# Fitting a nanobody to an SCP2 sterol-binding domain

How does a binder cover an oily patch that has charged groups all around it? The site considered here, on an SCP2 sterol-binding domain-containing protein from Hyphomicrobiales, poses that problem. Its mostly helical surface mixes phenylalanine, leucine and methionine, which favor burial, with arginine and lysine, which need water or a polar partner.

The target sequence is: MLEALPDIINHREGLVRRGQYVSLRFLVEIGEHAFLIDIDKGRVASVQKGPFVMPSWTFALRAASDSWARFFEAVPAPGYHDLFALLKSRHLKIEGNLHPFMANLRYFKEIFSAVREEVNT

The starting binder, a 121-residue nanobody, is: QWQLVESGGGLVQAGGSLRLSCTASGFTFSEAVMAWYRQTAGNEREWVAFIFPGGITTYAKSVKGRFTISRDNAKNTVYLQMNSLKPEDTAVYYCATPREEERGDPYAFYWGQGTPVTVSS

Predicted complex (target, then binder):
Amino acid sequence: MLEALPDIINHREGLVRRGQYVSLRFLVEIGEHAFLIDIDKGRVASVQKGPFVMPSWTFALRAASDSWARFFEAVPAPGYHDLFALLKSRHLKIEGNLHPFMANLRYFKEIFSAVREEVNT
Amino acid sequence: QWQLVESGGGLVQAGGSLRLSCTASGFTFSEAVMAWYRQTAGNEREWVAFIFPGGITTYAKSVKGRFTISRDNAKNTVYLQMNSLKPEDTAVYYCATPREEERGDPYAFYWGQGTPVTVSS
């Protein structure tokens, strides 16, 4: 799923341009699995799957496998339809320096929407 | 039309405390992420804290343990309680909320006018 991010994202020129000021590493935790995602000027430069020893990242998004599975359904139920809905229901935990995430919110939300689209085709 | 109005700034001695307030209008406050930023002359605005719907908070490393962000949804008000103030905390403090219409701008926030805080040594 997330390991395909370069292929899903990098051909979407509008989305890459939307993230042109985003160059950082962030972590996504899906249950027992962790992924480090490197963004370089809006392009997904790499995705590394854990386990990791003392990883560094700017911010982290963490949730259980079934929470992400419900989030990525083609038509997610209320409470699972959006990252902030997951946060409000306490299924999603956030950590770290969230300024670049919040300053580029549409970019990051569109990344997760692109993944949802891909896994349901 | 949205509006953010900060108040509570002033002059305080090092080691002292100050409480900032920001009253909001023109959007659904209870569902918004609210933030505090600060700016010294000649520098970019620096993130201080976020508070999310549902009350989750996150802080910049430089203020964690000394500053507390809180909200009162009934009054459409976000607060910043600043304790153990240092001369380095001297800045204009801005209330902010993320823009819903983002165009890749790294400063995609709605901003108040700011309230100046001076911490004397």

None of these binders has been made or tested, and all structures and binding effects are predictions. Residues are numbered sequentially along each chain, without an antibody numbering scheme.

At the start, binder residues V33 in CDR1, F50 and F52 in CDR2, and P98 and F109 in CDR3 gather around target M102. The framework's Y37 and W47 meet target H99. Each design makes one swap in the running best and is compared with it.

## V33F in CDR1

Taken on its own, V33F is predicted to disfavor binding. Valine rests against target F84 and M102, and phenylalanine keeps both while also reaching L87. The added contact does not explain the loss, though the ring may be too bulky to sit comfortably here. The starting design remains the running best.

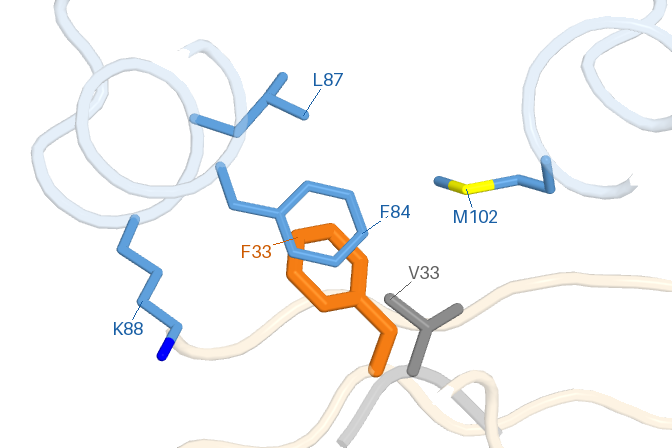
V33F beside target F84, L87, K88 and M102, with the old side chain in gray, the new one in orange and target residues in blue. Throughout, dashed lines are the polar contacts of just the one model drawn; a bond that most other predictions lack is treated as absent in the text.

## D105G in CDR3

D105G is likely an improvement in predicted binding. The aspartate has no steady partner on the target, and glycine only grazes target Y21, so direct contacts say little. Glycine can adopt backbone angles that other residues resist, which may let the loop settle better. D105G is carried forward.

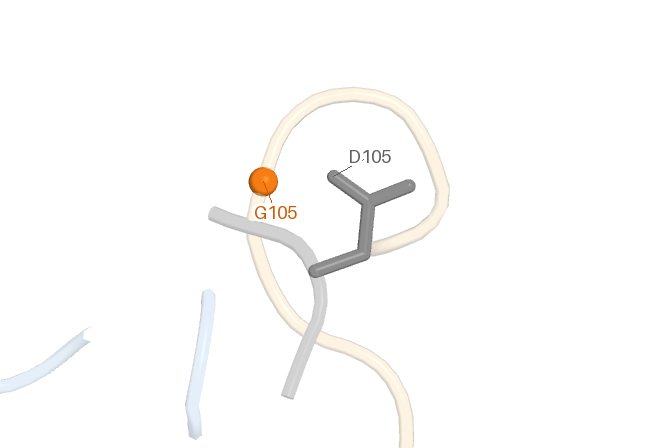
D105G, with the old binder laid onto the new pose.

## T58E in CDR2

If you make T58E in this binder, predicted binding goes up. Threonine lies against target I94 and L98, while glutamate keeps only L98. Elsewhere, binder W47 gains a hydrogen bond to target N97, and binder E100 and R103 meet target L105 and R18, respectively, although binder V33 leaves target M102. The benefit may come from this broader adjustment. T58E joins the running best.

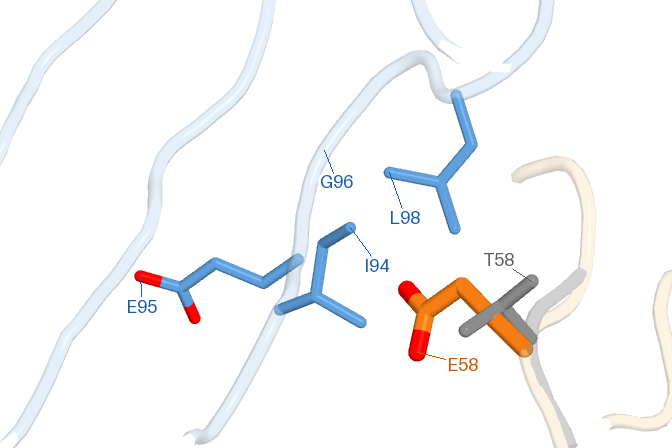
T58E with target I94, E95, G96 and L98.

## G104D in CDR3

For G104D, the prediction is that binding worsens. Glycine makes a backbone-to-backbone hydrogen bond with target A103, which aspartate trades for packing and a salt bridge with target R18. Binder R103 loses its own contact with R18, and the links from binder W47 and F109 to target N97 and H99 also suffer. The salt bridge may not repay the disturbance to the loop, and G104 stays.

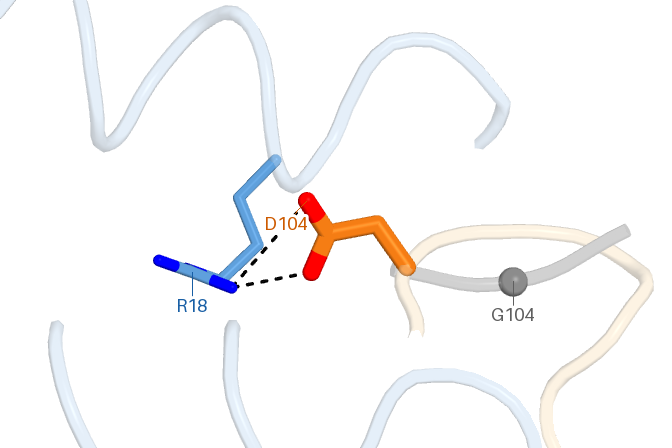
G104D near target R18, with the old binder laid onto the new pose.

## F109V in CDR3

With F109V in place, binding is predicted to be far weaker than for the running best. The phenylalanine ring spans target H99, M102 and A103. The valine design cannot be placed reliably on the target, so its contacts are unknown, but a short, branched side chain probably cannot cover the same surface. F109 is kept.

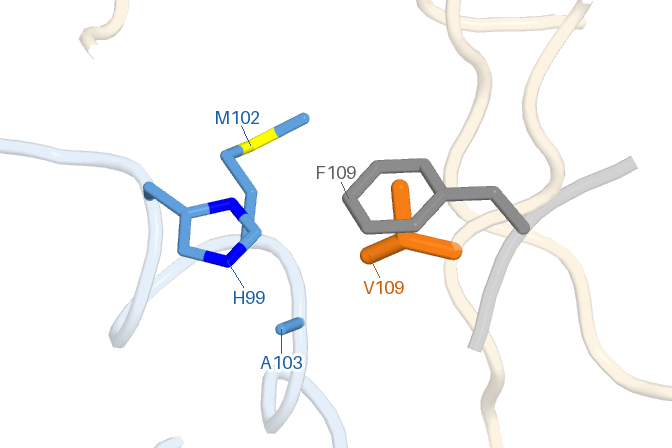
F109V with target H99, M102 and A103.

## E100Q in CDR3

By itself, E100Q appears to strongly disfavor binding in the model. Glutamate forms salt bridges with target R106 and K109, leans on L105 and K109, and shares a backbone hydrogen bond with R106. Glutamine, similar in size but uncharged, holds no lasting contact. That suggests the charge anchors this stretch of loop. New hydrogen bonds from binder E58 and G104 do not compensate, and E100 stays.

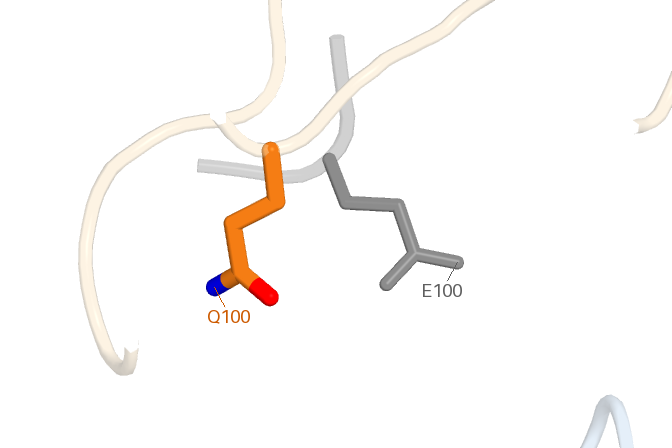
E100Q, with the old binder superimposed on the new pose.

## R103P in CDR3

R103P is likely a wash for predicted binding. Arginine lies against target R18, whereas proline only brushes it. Contact between two positive side chains may be worth little to begin with, and the loop seems to tolerate proline's rigid backbone here. The running best keeps R103.

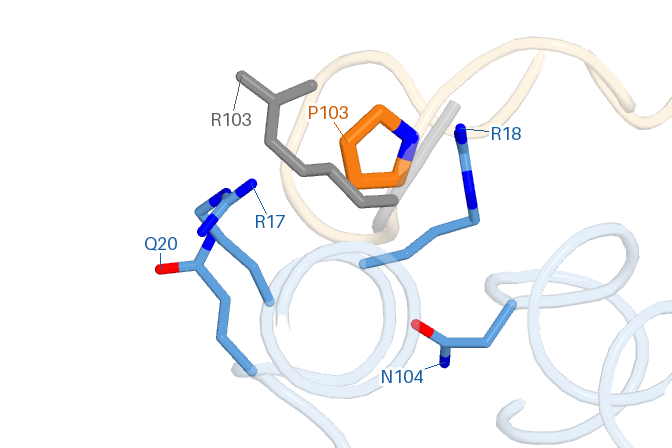
R103P with target R17, R18, Q20 and N104.

## P98V in CDR3

Make P98V, and computed binding goes up. Proline touches target M102 and L105, and valine only M102. However, binder V33 returns to M102, while binder E58 gains contact with target E95 and a hydrogen bond to the G96 backbone.

There are costs: binder W47 loses its hydrogen bond to target N97, and binder E100 loses its L105 contact and K109 salt bridge. Removing proline's constraint may allow a better fit overall. The running best now carries D105G, T58E and P98V.

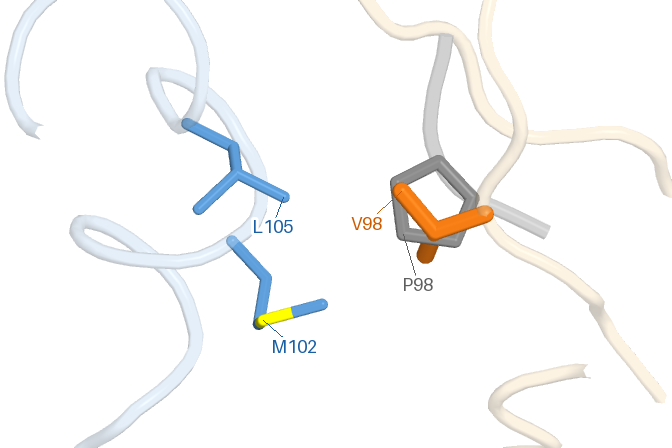
P98V with target M102 and L105.

## G105E in CDR3

In the case of G105E, modelled binding worsens sharply. In the running best, the G105 backbone hydrogen-bonds to target R106. Glutamate loses that bond and only skims target R18 and R106, despite their opposite charge. Backbone placement seems to matter more here than charge matching, and the swap is dropped.

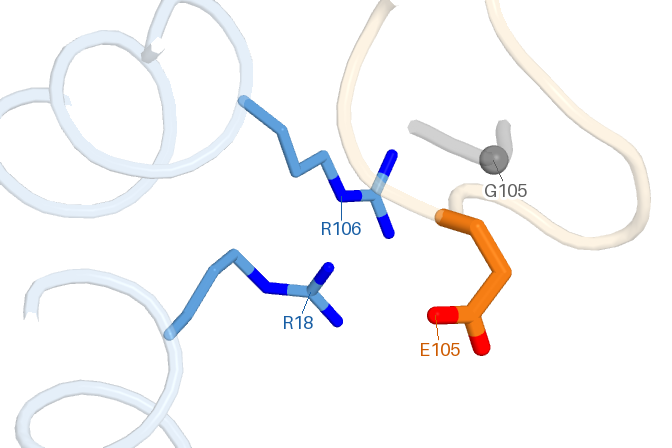
G105E with target R18 and R106.

## Y107H in CDR3

With Y107H in place, expected binding is weaker than for the running best. The binder's tyrosine lies across target L105, R106 and K109 and hydrogen-bonds to K109. Histidine maintains none of this, and binder E100 and G105 also lose their bonds to R106. The smaller ring probably lacks the reach to brace the loop. Extra packing by binder F50 and A108 falls short, so tyrosine stays.

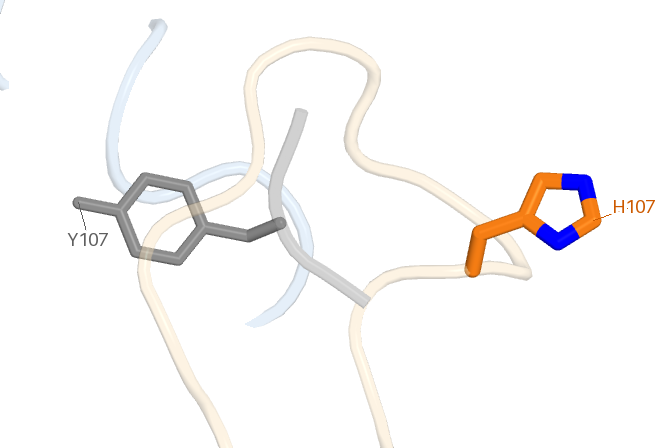
Y107H, with the old binder laid onto the new pose.

## G54K in CDR2

Taken alone, G54K is predicted to disfavor binding heavily. The glycine backbone hydrogen-bonds to target R90, while lysine merely grazes target K88. Nearby, binder F52, I56 and E58 lose contact with target I94, L87 and E95, respectively. Repulsion from K88 and R90, or a distorted turn, could be displacing CDR2. G54 is retained.

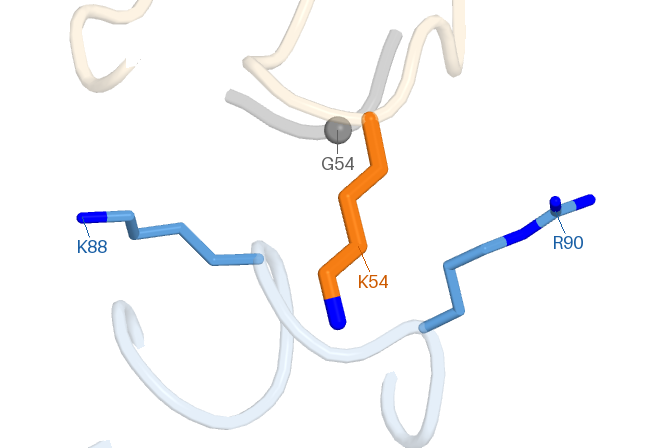
G54K with target K88 and R90.

## G104D in CDR3, alongside V98

G104D, now made in the binder carrying V98, is likely a setback for predicted binding. Here glycine only brushes target R106. Aspartate contacts target R18, N104 and R106, forms a salt bridge with R18, and hydrogen-bonds to the target backbone at L105, R106 and Y107.

That looks generous, but binder E100 and G105 lose their bonds to target R106, and binder E58 leaves target E95. Again, the new interactions seem to come at the expense of existing ones. G104 stays.

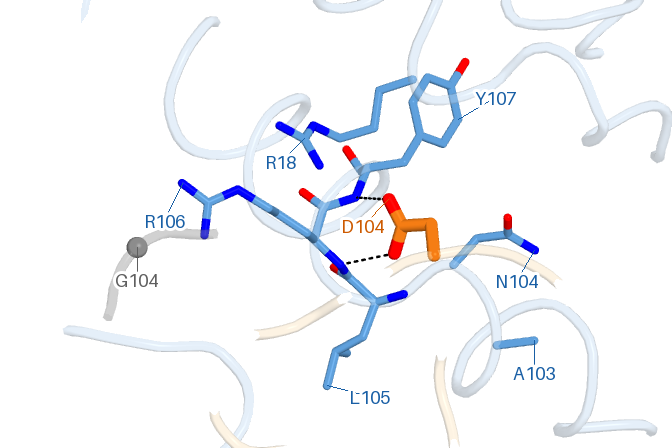
G104D with target R18 and A103 through Y107, the old binder laid onto the new pose.

## G105Q in CDR3

If you make G105Q, predicted binding goes down steeply. The backbone hydrogen bond to target R106 gives way to a glancing touch. Since neutral glutamine fares much as glutamate does, charge is unlikely to be the main trouble, and the loop may simply have no room for a side chain. The running best is unchanged.

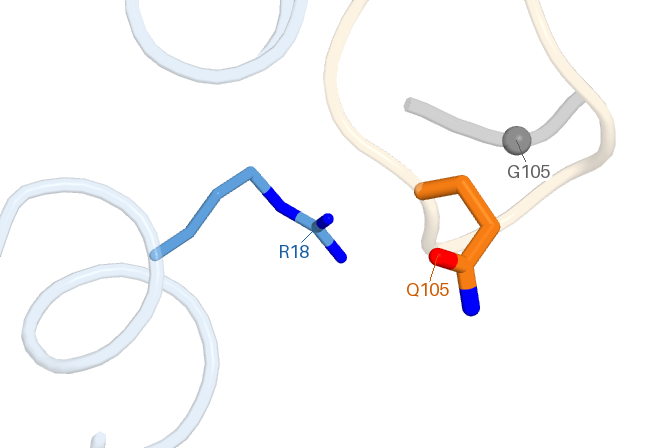
G105Q near target R18, with the old binder laid onto the new pose.

## Y107M in CDR3

For Y107M, computed binding worsens greatly. Methionine touches target A103 and L105 but gives up tyrosine's contacts with R106 and K109, including the hydrogen bond. Binder G105 also loses its bond to target R106, and binder F109 comes off target M102. A flexible, greasy chain seems a poor substitute for a ring tipped with a hydroxyl, and tyrosine is kept.

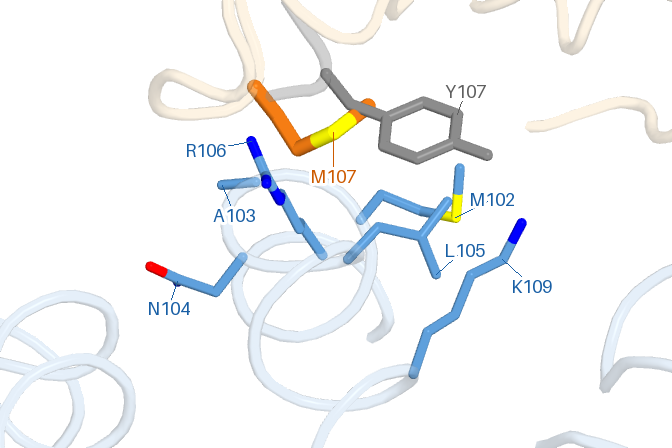
Y107M with target M102 through R106 and K109.

## P106D in CDR3

With P106D in place, predicted binding is about the same as for the running best. Proline sits at the edge of contact with target R18 and R106, and aspartate forms a salt bridge with R18. The cost of stripping water from both charges may cancel the attraction. P106 stays.

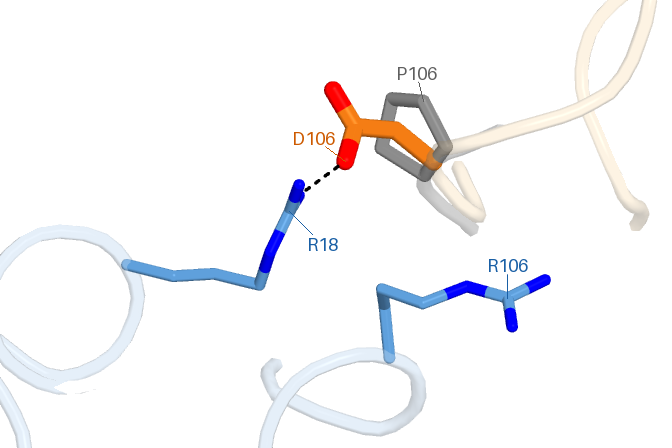
P106D with target R18 and R106.

## G105L in CDR3

On its own, G105L appears to strongly disfavor modelled binding. Leucine makes only marginal contact with target R18 and R106, and the backbone hydrogen bond to R106 disappears. Acidic, neutral polar and hydrophobic replacements all lose this bond, which points to a need for glycine's small size or flexibility. The swap is set aside.

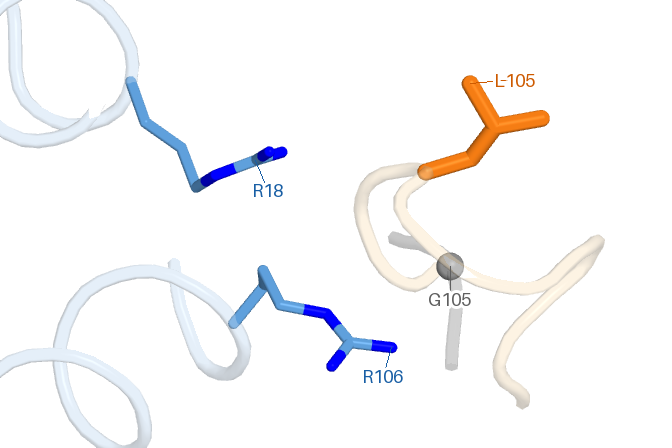
G105L with target R18 and R106.

## G104E in CDR3

G104E is expected to be a setback for binding. Where glycine grazes target R106, glutamate meets R18 and N104 and forms a salt bridge with R18, and binder G105 and P106 gain contacts too. Over in CDR2, though, G54 loses its bond to target R90, and E58 lets go of target E95 and G96. Reaching for R18 may pull the binder out of position. G104 is kept.

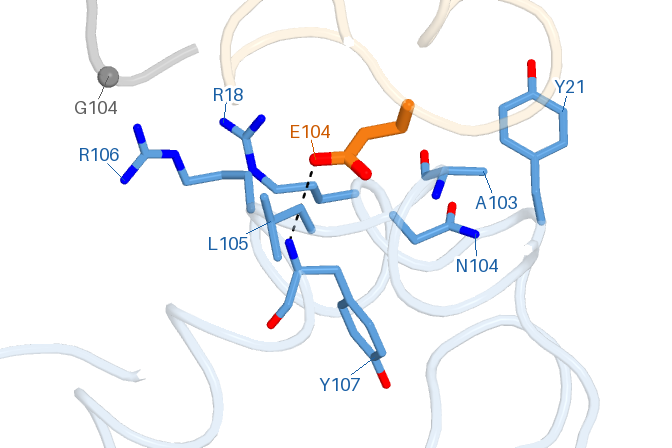
G104E with target R18, Y21 and A103 through Y107, the old binder laid onto the new pose.

## E58L in CDR2

Make E58L, and predicted binding drops a long way. Leucine keeps contact with target L98 and adds L87, but it loses E95, and its side chain cannot hydrogen-bond to the G96 backbone. Binder V33, W47 and F52 also slip off target M102, H99 and I94, respectively. This edge of the patch seems to suit a long polar side chain, and E58 stays.

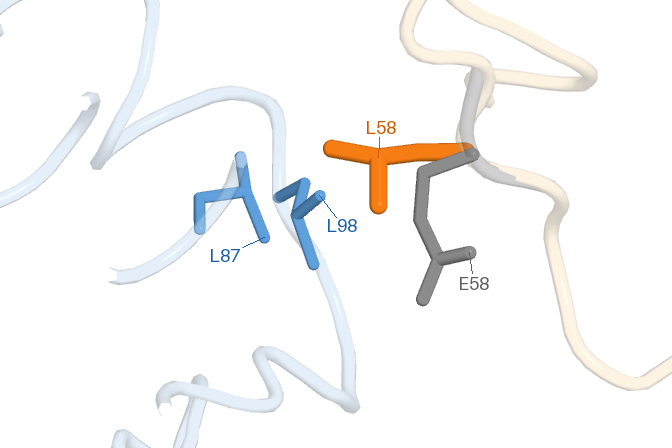
E58L near target L87 and L98, with the old binder laid onto the new pose.

## D105G, T58E and P98V together

The best design in the series carries these three swaps. It is predicted to bind far better than the start, with a confidently modelled interface.

Its sequence is: QWQLVESGGGLVQAGGSLRLSCTASGFTFSEAVMAWYRQTAGNEREWVAFIFPGGITEYAKSVKGRFTISRDNAKNTVYLQMNSLKPEDTAVYYCATVREEERGGPYAFYWGQGTPVTVSS

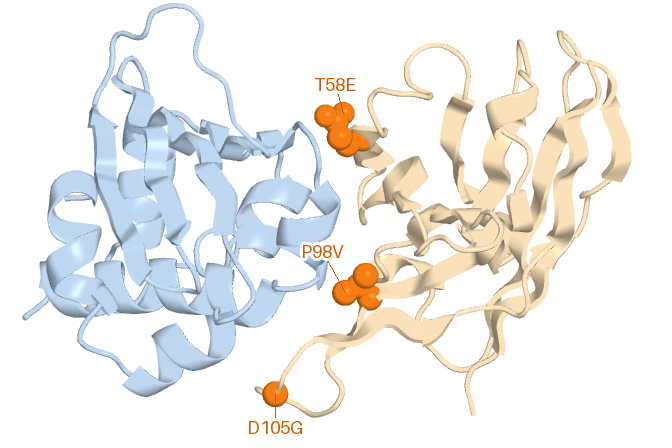
The whole final complex, with the target in pale blue, the binder in pale orange and side chains that differ from the start as orange spheres.

## What this target wants from a binder

The predictions favor a well-fitted hydrophobic center over target F84, L87, L98 and M102. On the binder, that means valine over phenylalanine at 33, valine over proline at 98, and a full aromatic ring at 109. Binder F50 and F52 complete the patch, and Y37 and W47 hold target H99, although no swap tests those four.

Around the center, the predictions favor specific polar partners. Binder E100 pairs with target R106, binder Y107 reaches target K109, and binder E58 bonds to the backbone of target G96. Neutralizing 100, putting histidine or methionine at 107, or placing leucine at 58 lowers predicted binding.

They also favor glycine at binder positions 54 and 105, whose backbones bond to target R90 and R106, and at 104. Avoid adding side chains there, and be wary of chasing target R18 with acidic residues. Those salt bridges form in the models, but none improves predicted binding.